Target, an antirestriction protein from Asticcacaulis: MSQALVAAVSPITLIPDEERGSFIPKLLPGVPLIMAENYIFDILSNLCRDYRGGLWNYYRTHNGALYSAPTGYGQMRLMCDGNFFDDEMSEDAAGIVATLFTLSHLSFRYPSDAIATNYEKLREFSYRHPESVLISRAID

Starting antibody Fv: VH: EVQLVESGGGLIQPGGSLRLSCAASGLTIRSYFMSWVRQAPGKGLEWVSVLSFESETSYAGSVKGRFTISRDNSKNTLYLQMNSLRAEDTAVYYCARLSHFHHLRVWGQGTTVTVSS VL: DIQMTQSPSSLSASVGDRVTITCRASQSIIKGLNWYQQKPGKAPKLLIYAASRLESGVPSRFSGSGSGTDFTLTISSLQPEDFATYYCQQDLNIRALTFGPGTKVDIK

Computed backbone of the complex, before any changes:
């Protein structure tokens, strides 16, 4: 691997299969597990009419944020109600959008410092994402 | 053009009731957190209430139990029902939309409520 | 609720001056800090979000910095249109979107 010109830290780490069971409780502490999982899927289903389920990967970012993203779609067309966003983004960016909506909405219903912190870390990560403009437009 | 327009302000006696309206155009209020923020004469901004897209609410302690935030999705209009009004409720009331990054990005022009005998 | 304070409460400055306003939160809000500008008789306007990011259309003479509990708004070279009141506001706790008391910037 040629990193000789610039040394870089990987921006995300895939959560291994043996740790998947603890991911949602860490992302959304105090939220009933089934509601938390369904909420993320429902958010993406509302944003992306072509979403038909499937496997999600779980990620940790270098700044300590957590998010999940669907796999197997590549580019996804997201349509956000109310702000006229209608554009394509990678499944990774779509996952970040869905996770941001989920953290935002559930932090209101299930107030906790942990959910607020998870939200803020992912918001900060999203500003530095290669698709930050698309993510910011979708979230607006 | 995204726009929020408040109405329903006026002069009211202490103990009275008033309902403020905020008509939205260029955005669908159902899709956003919506907020009321007020400003007493010569004073700073005071957050009053937030309504979630799922119709959950939160209120500042000074108005809890007296004020009710609500919306009518068919009219794309946000409301603030204010009961048991007090002199300290005298303020300009702003309607505002939060982005999902939680910034108060869109504000109305305000409507004035004066509570005096 | 997260309490927000600002310093100074008011200041007088001349066109061209560098102006610095501080904001403190009673507990860490990470970078969940927004700045608003308000001119007399007008609604507030979002200026800076996420502590340091400029809202679209905001001149580059405005900058924000800080994290945790201590935050700063800076105007590098004050212009006539910048005489206004500036409010900080935390958005970490969405159930209580508390504002600072404001800092009035007046012409000297």
């Amino acid at each position: 691997m040629s990193q000789a010109l610039v040394a870089a830290v990987s921006p995300i780490t895939l959560i291994p299969d043996e740790e998947r069971g603890s991911f949602i409780p860490k992302l959304l502490p105090g939220v009933p597990l089934i509601m938390a999982e369904n909420y993320i899927f429902d958010i993406l289903s509302n944003l992306c009419r072509d979403y038909r389920g499937g496997l999600w990967n779980y990620y940790r970012t270098h700044n300590g944020a957590l998010y999940s993203a669907p796999t197997g779609y590549g580019q996804m067309r997201l349509m956000c109600d109310g702000n006229f966003f209608d554009d394509e983004m990678s499944e990774d960016a779509a996952g970040i959008v869905a996770t941001l909506f989920t953290l935002s909405h559930l932090s209101f219903r299930y107030p906790s410092d942990a959910i607020a912190t998870n939200y803020e870390k992912l918001r900060e990560f999203s500003y530095r994402h290669p698709e930050s403009v698309l993510i910011s437009r979708a979230i607006d | 053009e995204v726009q929020l327009v408040e109405s329903g302000g006026g002069l009211i006696q202490p103990g009275g009731s008033l309902r403020l309206s905020c008509a939205a155009s260029g955005l669908t209020i159902r899709s956003y957190f919506m907020s009321w923020v007020r400003q007493a004469p010569g004073k700073g901004l005071e957050w009053v209430s937030v309504l979630s897209f799922e119709s959950e609410t939160s209120y500042a302690g000074s108005v809890k139990g007296r004020f009710t935030i609500s919306r009518d999705n068919s009219k794309n209009t946000l409301y603030l029902q204010m009961n048991s009004l007090r002199a300290e409720d005298t303020a300009v009331y702003y309607c505002a939309r939060l982005s999902h990054f939680h910034h108060l990005r869109v504000w109305g022009q305000g409507t004035t409520v004066t509570v005096s005998s | 609720d997260i309490q927000m304070t600002q310093s100074p409460s008011s200041l007088s400055a001349s066109v061209g001056d560098r102006v610095t306003i501080t904001c403190r939160a009673s507990q860490s809000i990470i970078k969940g800090l927004n700045w608003y500008q308000q001119k007399p008789g007008k609604a507030p306007k979002l200026l800076i979000y996420a502590a340091s990011r400029l809202e679209s259309g905001v001149p580059s003479r405005f900058s924000g910095s800080g994290s945790g509990t201590d935050f700063t708004l800076t105007i590098s070279s004050l212009q006539p249109e910048d005489f206004a009141t500036y409010y900080c506001q935390q958005d970490l706790n969405i159930r209580a979107l508390t504002f600072g008391p404001g800092t009035k910037v007046d012409i000297k």

The site is mostly helical, running from Phe108 and Arg109 past Glu120, Arg123 and Tyr127 to Asp140. Binder residues carry H: or L: for the heavy or light chain, target residues have no prefix, and numbering is sequential along each chain. All structures and binding changes here are computed, not measured. Each candidate is compared with the baseline, the best design so far.

The first candidate changes L: arginine 95 to tyrosine. The arginine lies against Phe108 and Pro111 and hydrogen-bonds to the Phe108 backbone. Were the binder to take this on, the predicted result would be a loss of binding. Tyrosine keeps the packing but loses the hydrogen bond, which probably explains the drop.

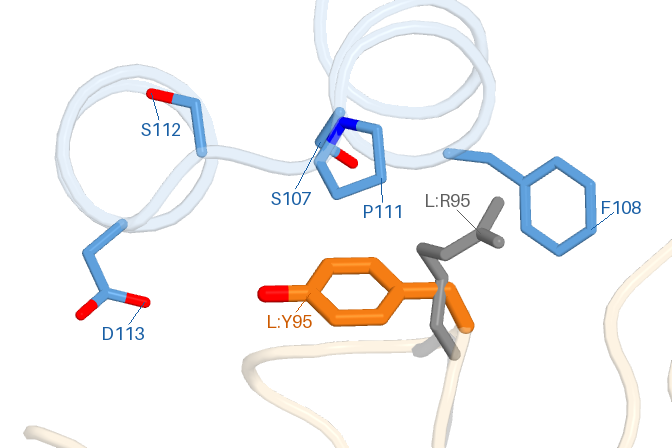
L: arginine 95 to tyrosine near Phe108 and Pro111, with the old side chain gray, the new one orange and target residues blue. Dashes in these pictures mark polar contacts in a single prediction; the text goes by what most predictions agree on, which may be fewer bonds.

Next is L: isoleucine 30 to tyrosine, where the isoleucine touches Thr117 and Glu120. In this model, the substitution appears to leave the binder better at binding, and it joins the baseline. Tyrosine rests on Thr117 and hydrogen-bonds to it. It may simply fit this helix better, whether or not that bond matters.

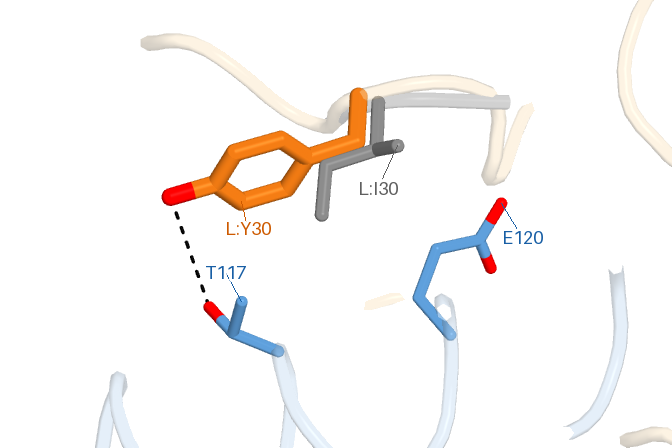
L: isoleucine 30 to tyrosine, beside Thr117 and Glu120.

L: isoleucine 94 to serine alters a side chain that leans on Phe108. Think of it as a predicted downgrade. Serine only grazes Ser107 and Phe108, and is likely too small and polar to cover the ring.

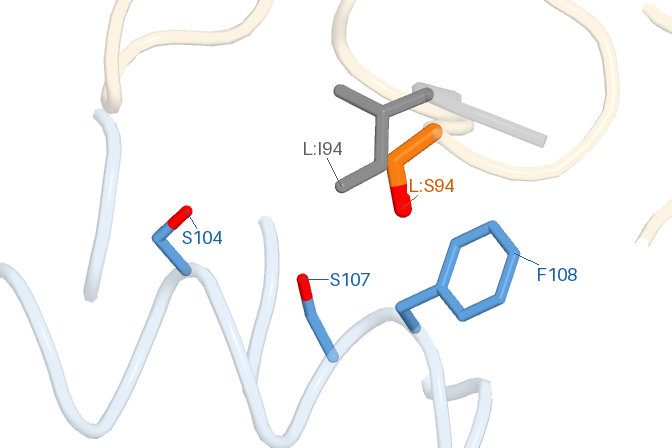
L: isoleucine 94 to serine, with Ser104, Ser107 and Phe108.

Another candidate pairs H: arginine 97 to serine with L: arginine 95 to tyrosine. The former arginine forms a salt bridge with Asp140, and the latter holds Phe108 and Pro111. Relative to the baseline, the pair makes the modelled interaction far weaker. The binder cannot be placed reliably, so contacts offer no explanation, and the serine's own effect is not isolated.

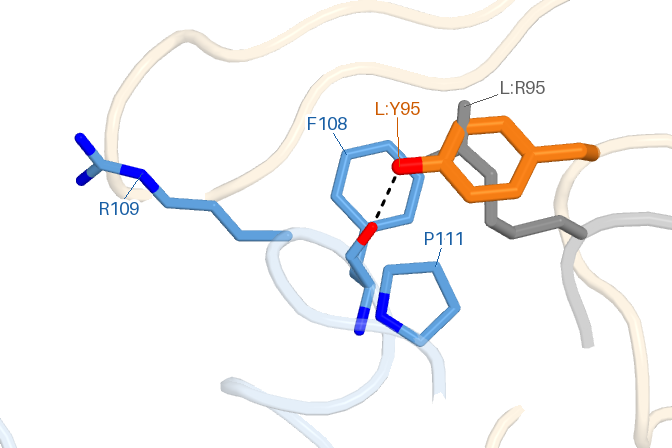
L: arginine 95 to tyrosine, with Phe108, Arg109 and Pro111.

H: histidine 102 to asparagine replaces a ring that sits against Ser104 and Tyr119 and hydrogen-bonds to Ser104. Were the binder to adopt it, a large loss of binding would be expected. Asparagine retains only the Tyr119 contact, suggesting that polarity is not enough without the reach to Ser104.

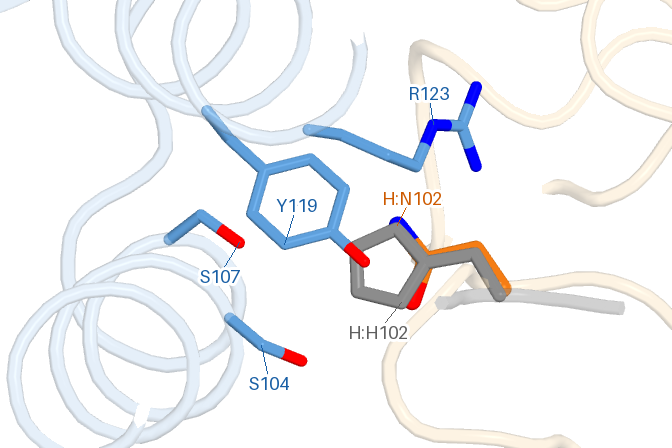
H: histidine 102 to asparagine, near Ser104 and Tyr119.

H: histidine 102 to leucine puts a hydrophobic side chain in the same spot by Ser104 and Tyr119. In this model, the binder appears worse at binding. Leucine also keeps Tyr119 and loses Ser104, so histidine's combination of shape and hydrogen bonding seems to matter.

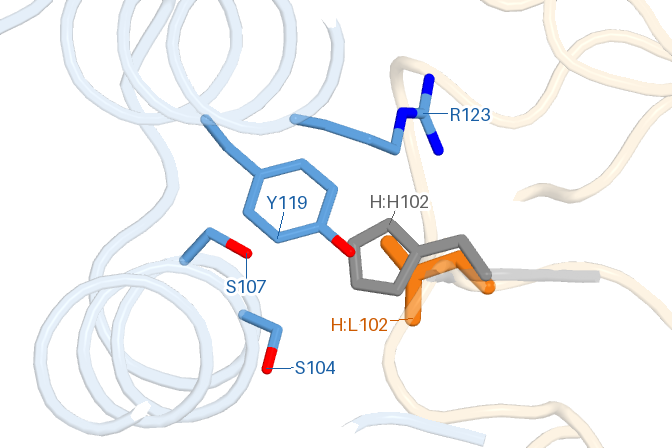
H: histidine 102 to leucine, near Ser104 and Tyr119.

L: aspartate 91 to asparagine neutralizes a charge that pairs with Arg123 but sits close to the similarly charged Glu120. Consider it a downgrade to computed binding. Asparagine hardly meets either residue, so the salt bridge was probably worth more than relief from repulsion.

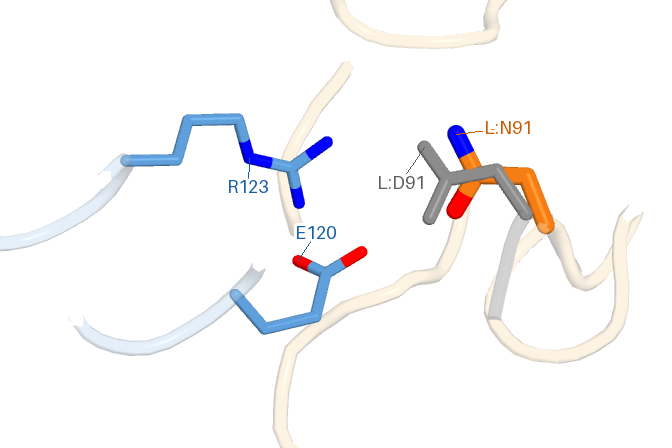
L: aspartate 91 to asparagine, beside Glu120 and Arg123.

H: serine 52 to valine comes together with L: arginine 53 to tyrosine. The serine touches Phe108, while the arginine lies on Tyr127, near the positive Arg128. Against the baseline, the predicted interaction is weaker. Both new residues keep that packing, and tyrosine adds a hydrogen bond to Glu124, but H:Phe33 loses Ser104 and Phe108. That disturbance may be the cost, though neither substitution can be singled out.

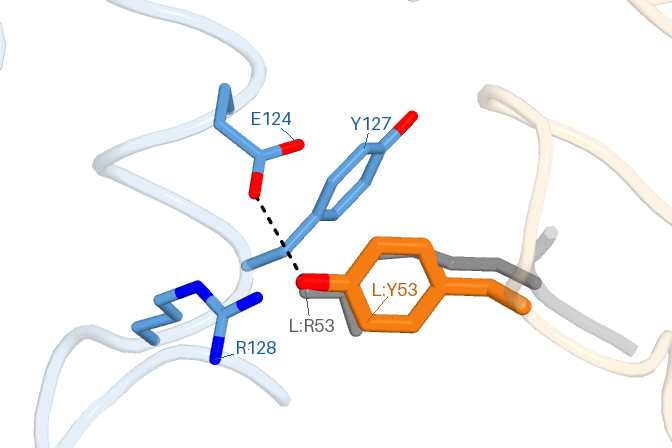
L: arginine 53 to tyrosine, with Glu124, Tyr127 and Arg128.

L: leucine 92 to phenylalanine enlarges a residue that contacts only Ala116 in the baseline. Were the binder to take it on, predicted binding would improve, so it is carried forward alongside L:Tyr30. The ring spans Asp113, Ala116 and Glu120, and this wider coverage of the helix is the likely benefit.

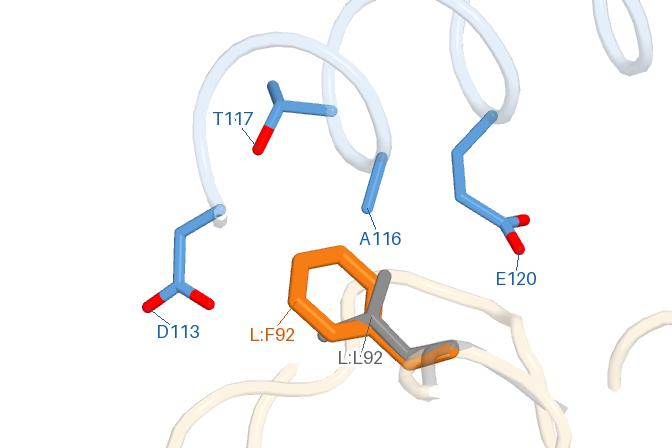
L: leucine 92 to phenylalanine, near Asp113, Ala116 and Glu120.

L: phenylalanine 92 to lysine then trades that ring, with its contacts along the helix, for a flexible, positive side chain. The modelled binder appears worse at binding, and phenylalanine stays. Lysine forms a salt bridge with Asp113 and still touches Ala116 and Glu120, but the charge pair apparently cannot replace a broad, rigid surface.

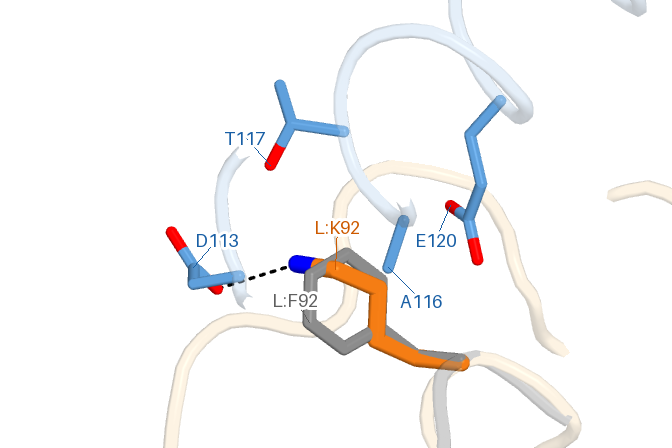
L: phenylalanine 92 to lysine, near Asp113, Ala116 and Glu120.

L: tyrosine 30 to leucine revisits a residue that now rests on Glu120. Think of it as neutral for predicted binding, with tyrosine retained. Leucine contacts Thr117 and Glu120, suggesting that suitable packing is enough in this baseline, without a hydroxyl.

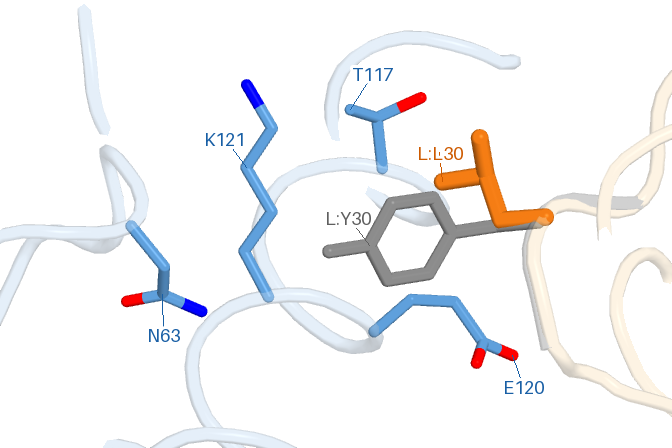
L: tyrosine 30 to leucine, with Thr117, Glu120 and Lys121.

The next candidate combines L: tyrosine 30 to asparagine with L: isoleucine 94 to tyrosine, at residues touching Glu120 and Phe108 respectively. Relative to the baseline, the computed interaction is far weaker. Yet asparagine hydrogen-bonds to Thr117 and Glu120, and the new tyrosine keeps Phe108 while bonding to Ser107 and the Ser104 backbone. These contacts do not explain so large a loss, though reduced packing at L:30 or crowding at L:94 could contribute.

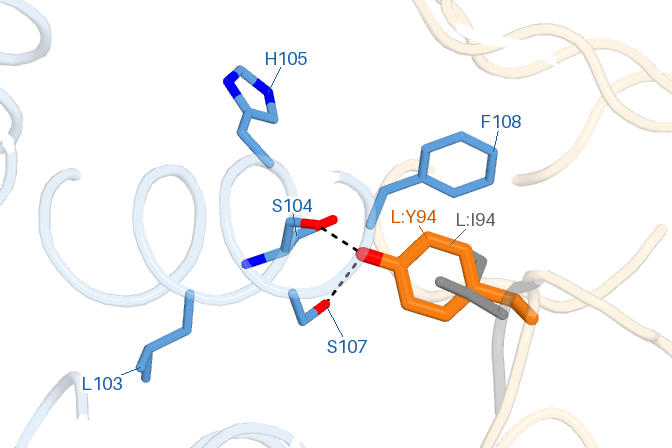
L: isoleucine 94 to tyrosine, with Ser104, Ser107 and Phe108.

H: threonine 57 to isoleucine changes a residue that just brushes Phe108. Were the binder to adopt it, essentially no change in binding would be expected, and the baseline stands. Isoleucine is equally peripheral, presumably leaving its extra hydrophobic surface unused.

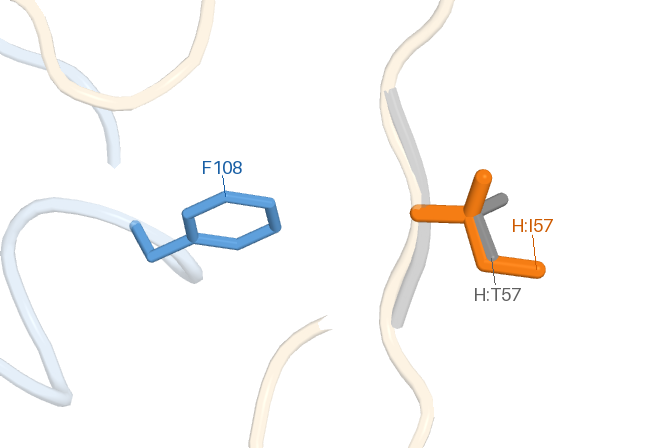
H: threonine 57 to isoleucine, beside Phe108.

H: arginine 105 to phenylalanine replaces a salt-bridge partner of Asp140. In this model, the binder appears no better or worse, and arginine remains. Phenylalanine makes little contact with Asp140, while L:Lys31 gains a backbone hydrogen bond to Arg123. The bridge may be dispensable, or its loss may be offset.

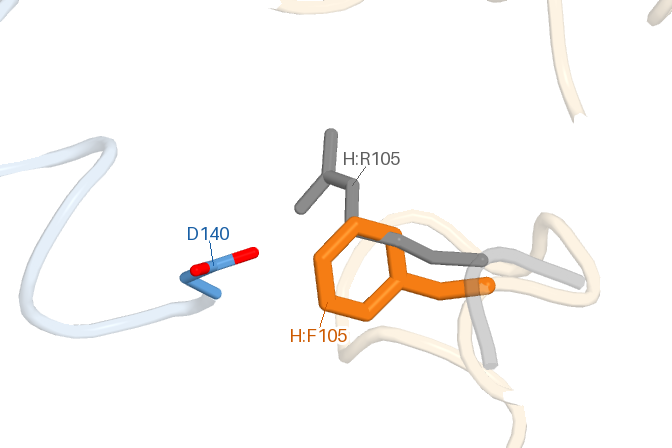
H: arginine 105 to phenylalanine, beside Asp140.

H: phenylalanine 53 to proline is paired with H: phenylalanine 101 to glutamine. The first ring touches His105, and the second lies among Arg123, Tyr127, Ser136 and Ile139. Count the pair as a predicted upgrade, and both enter the baseline. Proline still meets His105. Glutamine loses Ser136 but keeps Arg123, Ile139 and the backbone hydrogen bond to Arg123, and now hydrogen-bonds to Tyr127. An amide may suit this partly polar patch, but the credit cannot be divided between the substitutions.

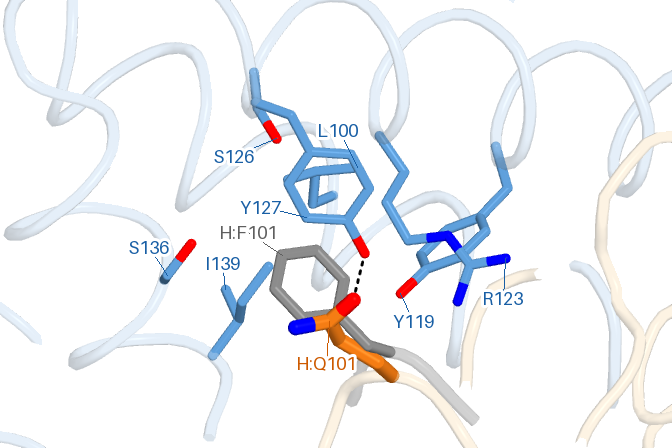
H: phenylalanine 101 to glutamine, among Arg123, Tyr127, Ser136 and Ile139.

The best design overall carries L:Tyr30, L:Phe92, H:Pro53 and H:Gln101, and is predicted to bind far better than the start.

Its sequence: VH: EVQLVESGGGLIQPGGSLRLSCAASGLTIRSYFMSWVRQAPGKGLEWVSVLSPESETSYAGSVKGRFTISRDNSKNTLYLQMNSLRAEDTAVYYCARLSHQHHLRVWGQGTTVTVSS VL: DIQMTQSPSSLSASVGDRVTITCRASQSIYKGLNWYQQKPGKAPKLLIYAASRLESGVPSRFSGSGSGTDFTLTISSLQPEDFATYYCQQDFNIRALTFGPGTKVDIK

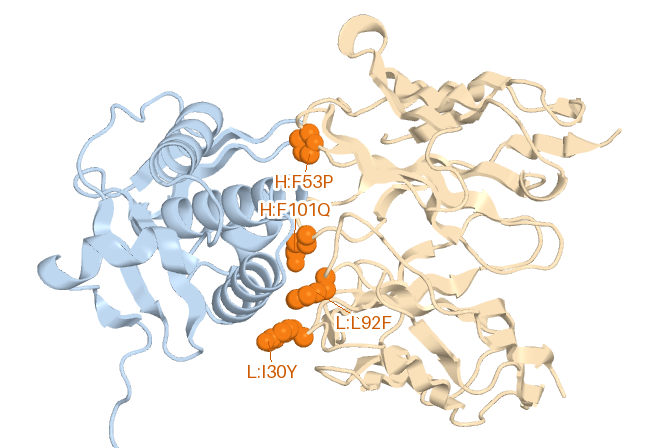
The final complex, with the target pale blue, the binder pale orange and side chains that differ from the start as orange spheres.

The predictions favor a binder that surrounds Phe108, with hydrophobic isoleucine at L:94 and an arginine at L:95 that reaches the target backbone. They favor histidine at H:102 for Ser104 and Tyr119, and aspartate over asparagine at L:91 near Arg123. Along the helix from Asp113 to Glu120, they prefer an aromatic ring at L:92 and a packing residue such as tyrosine or leucine at L:30. H:Pro53 and H:Gln101 are favored as a pair, while H:57 and H:105 tolerate the replacements tried. The main thing to avoid is trading close packing for extra polar contacts, since several candidates gain hydrogen bonds or a salt bridge and still lose predicted binding.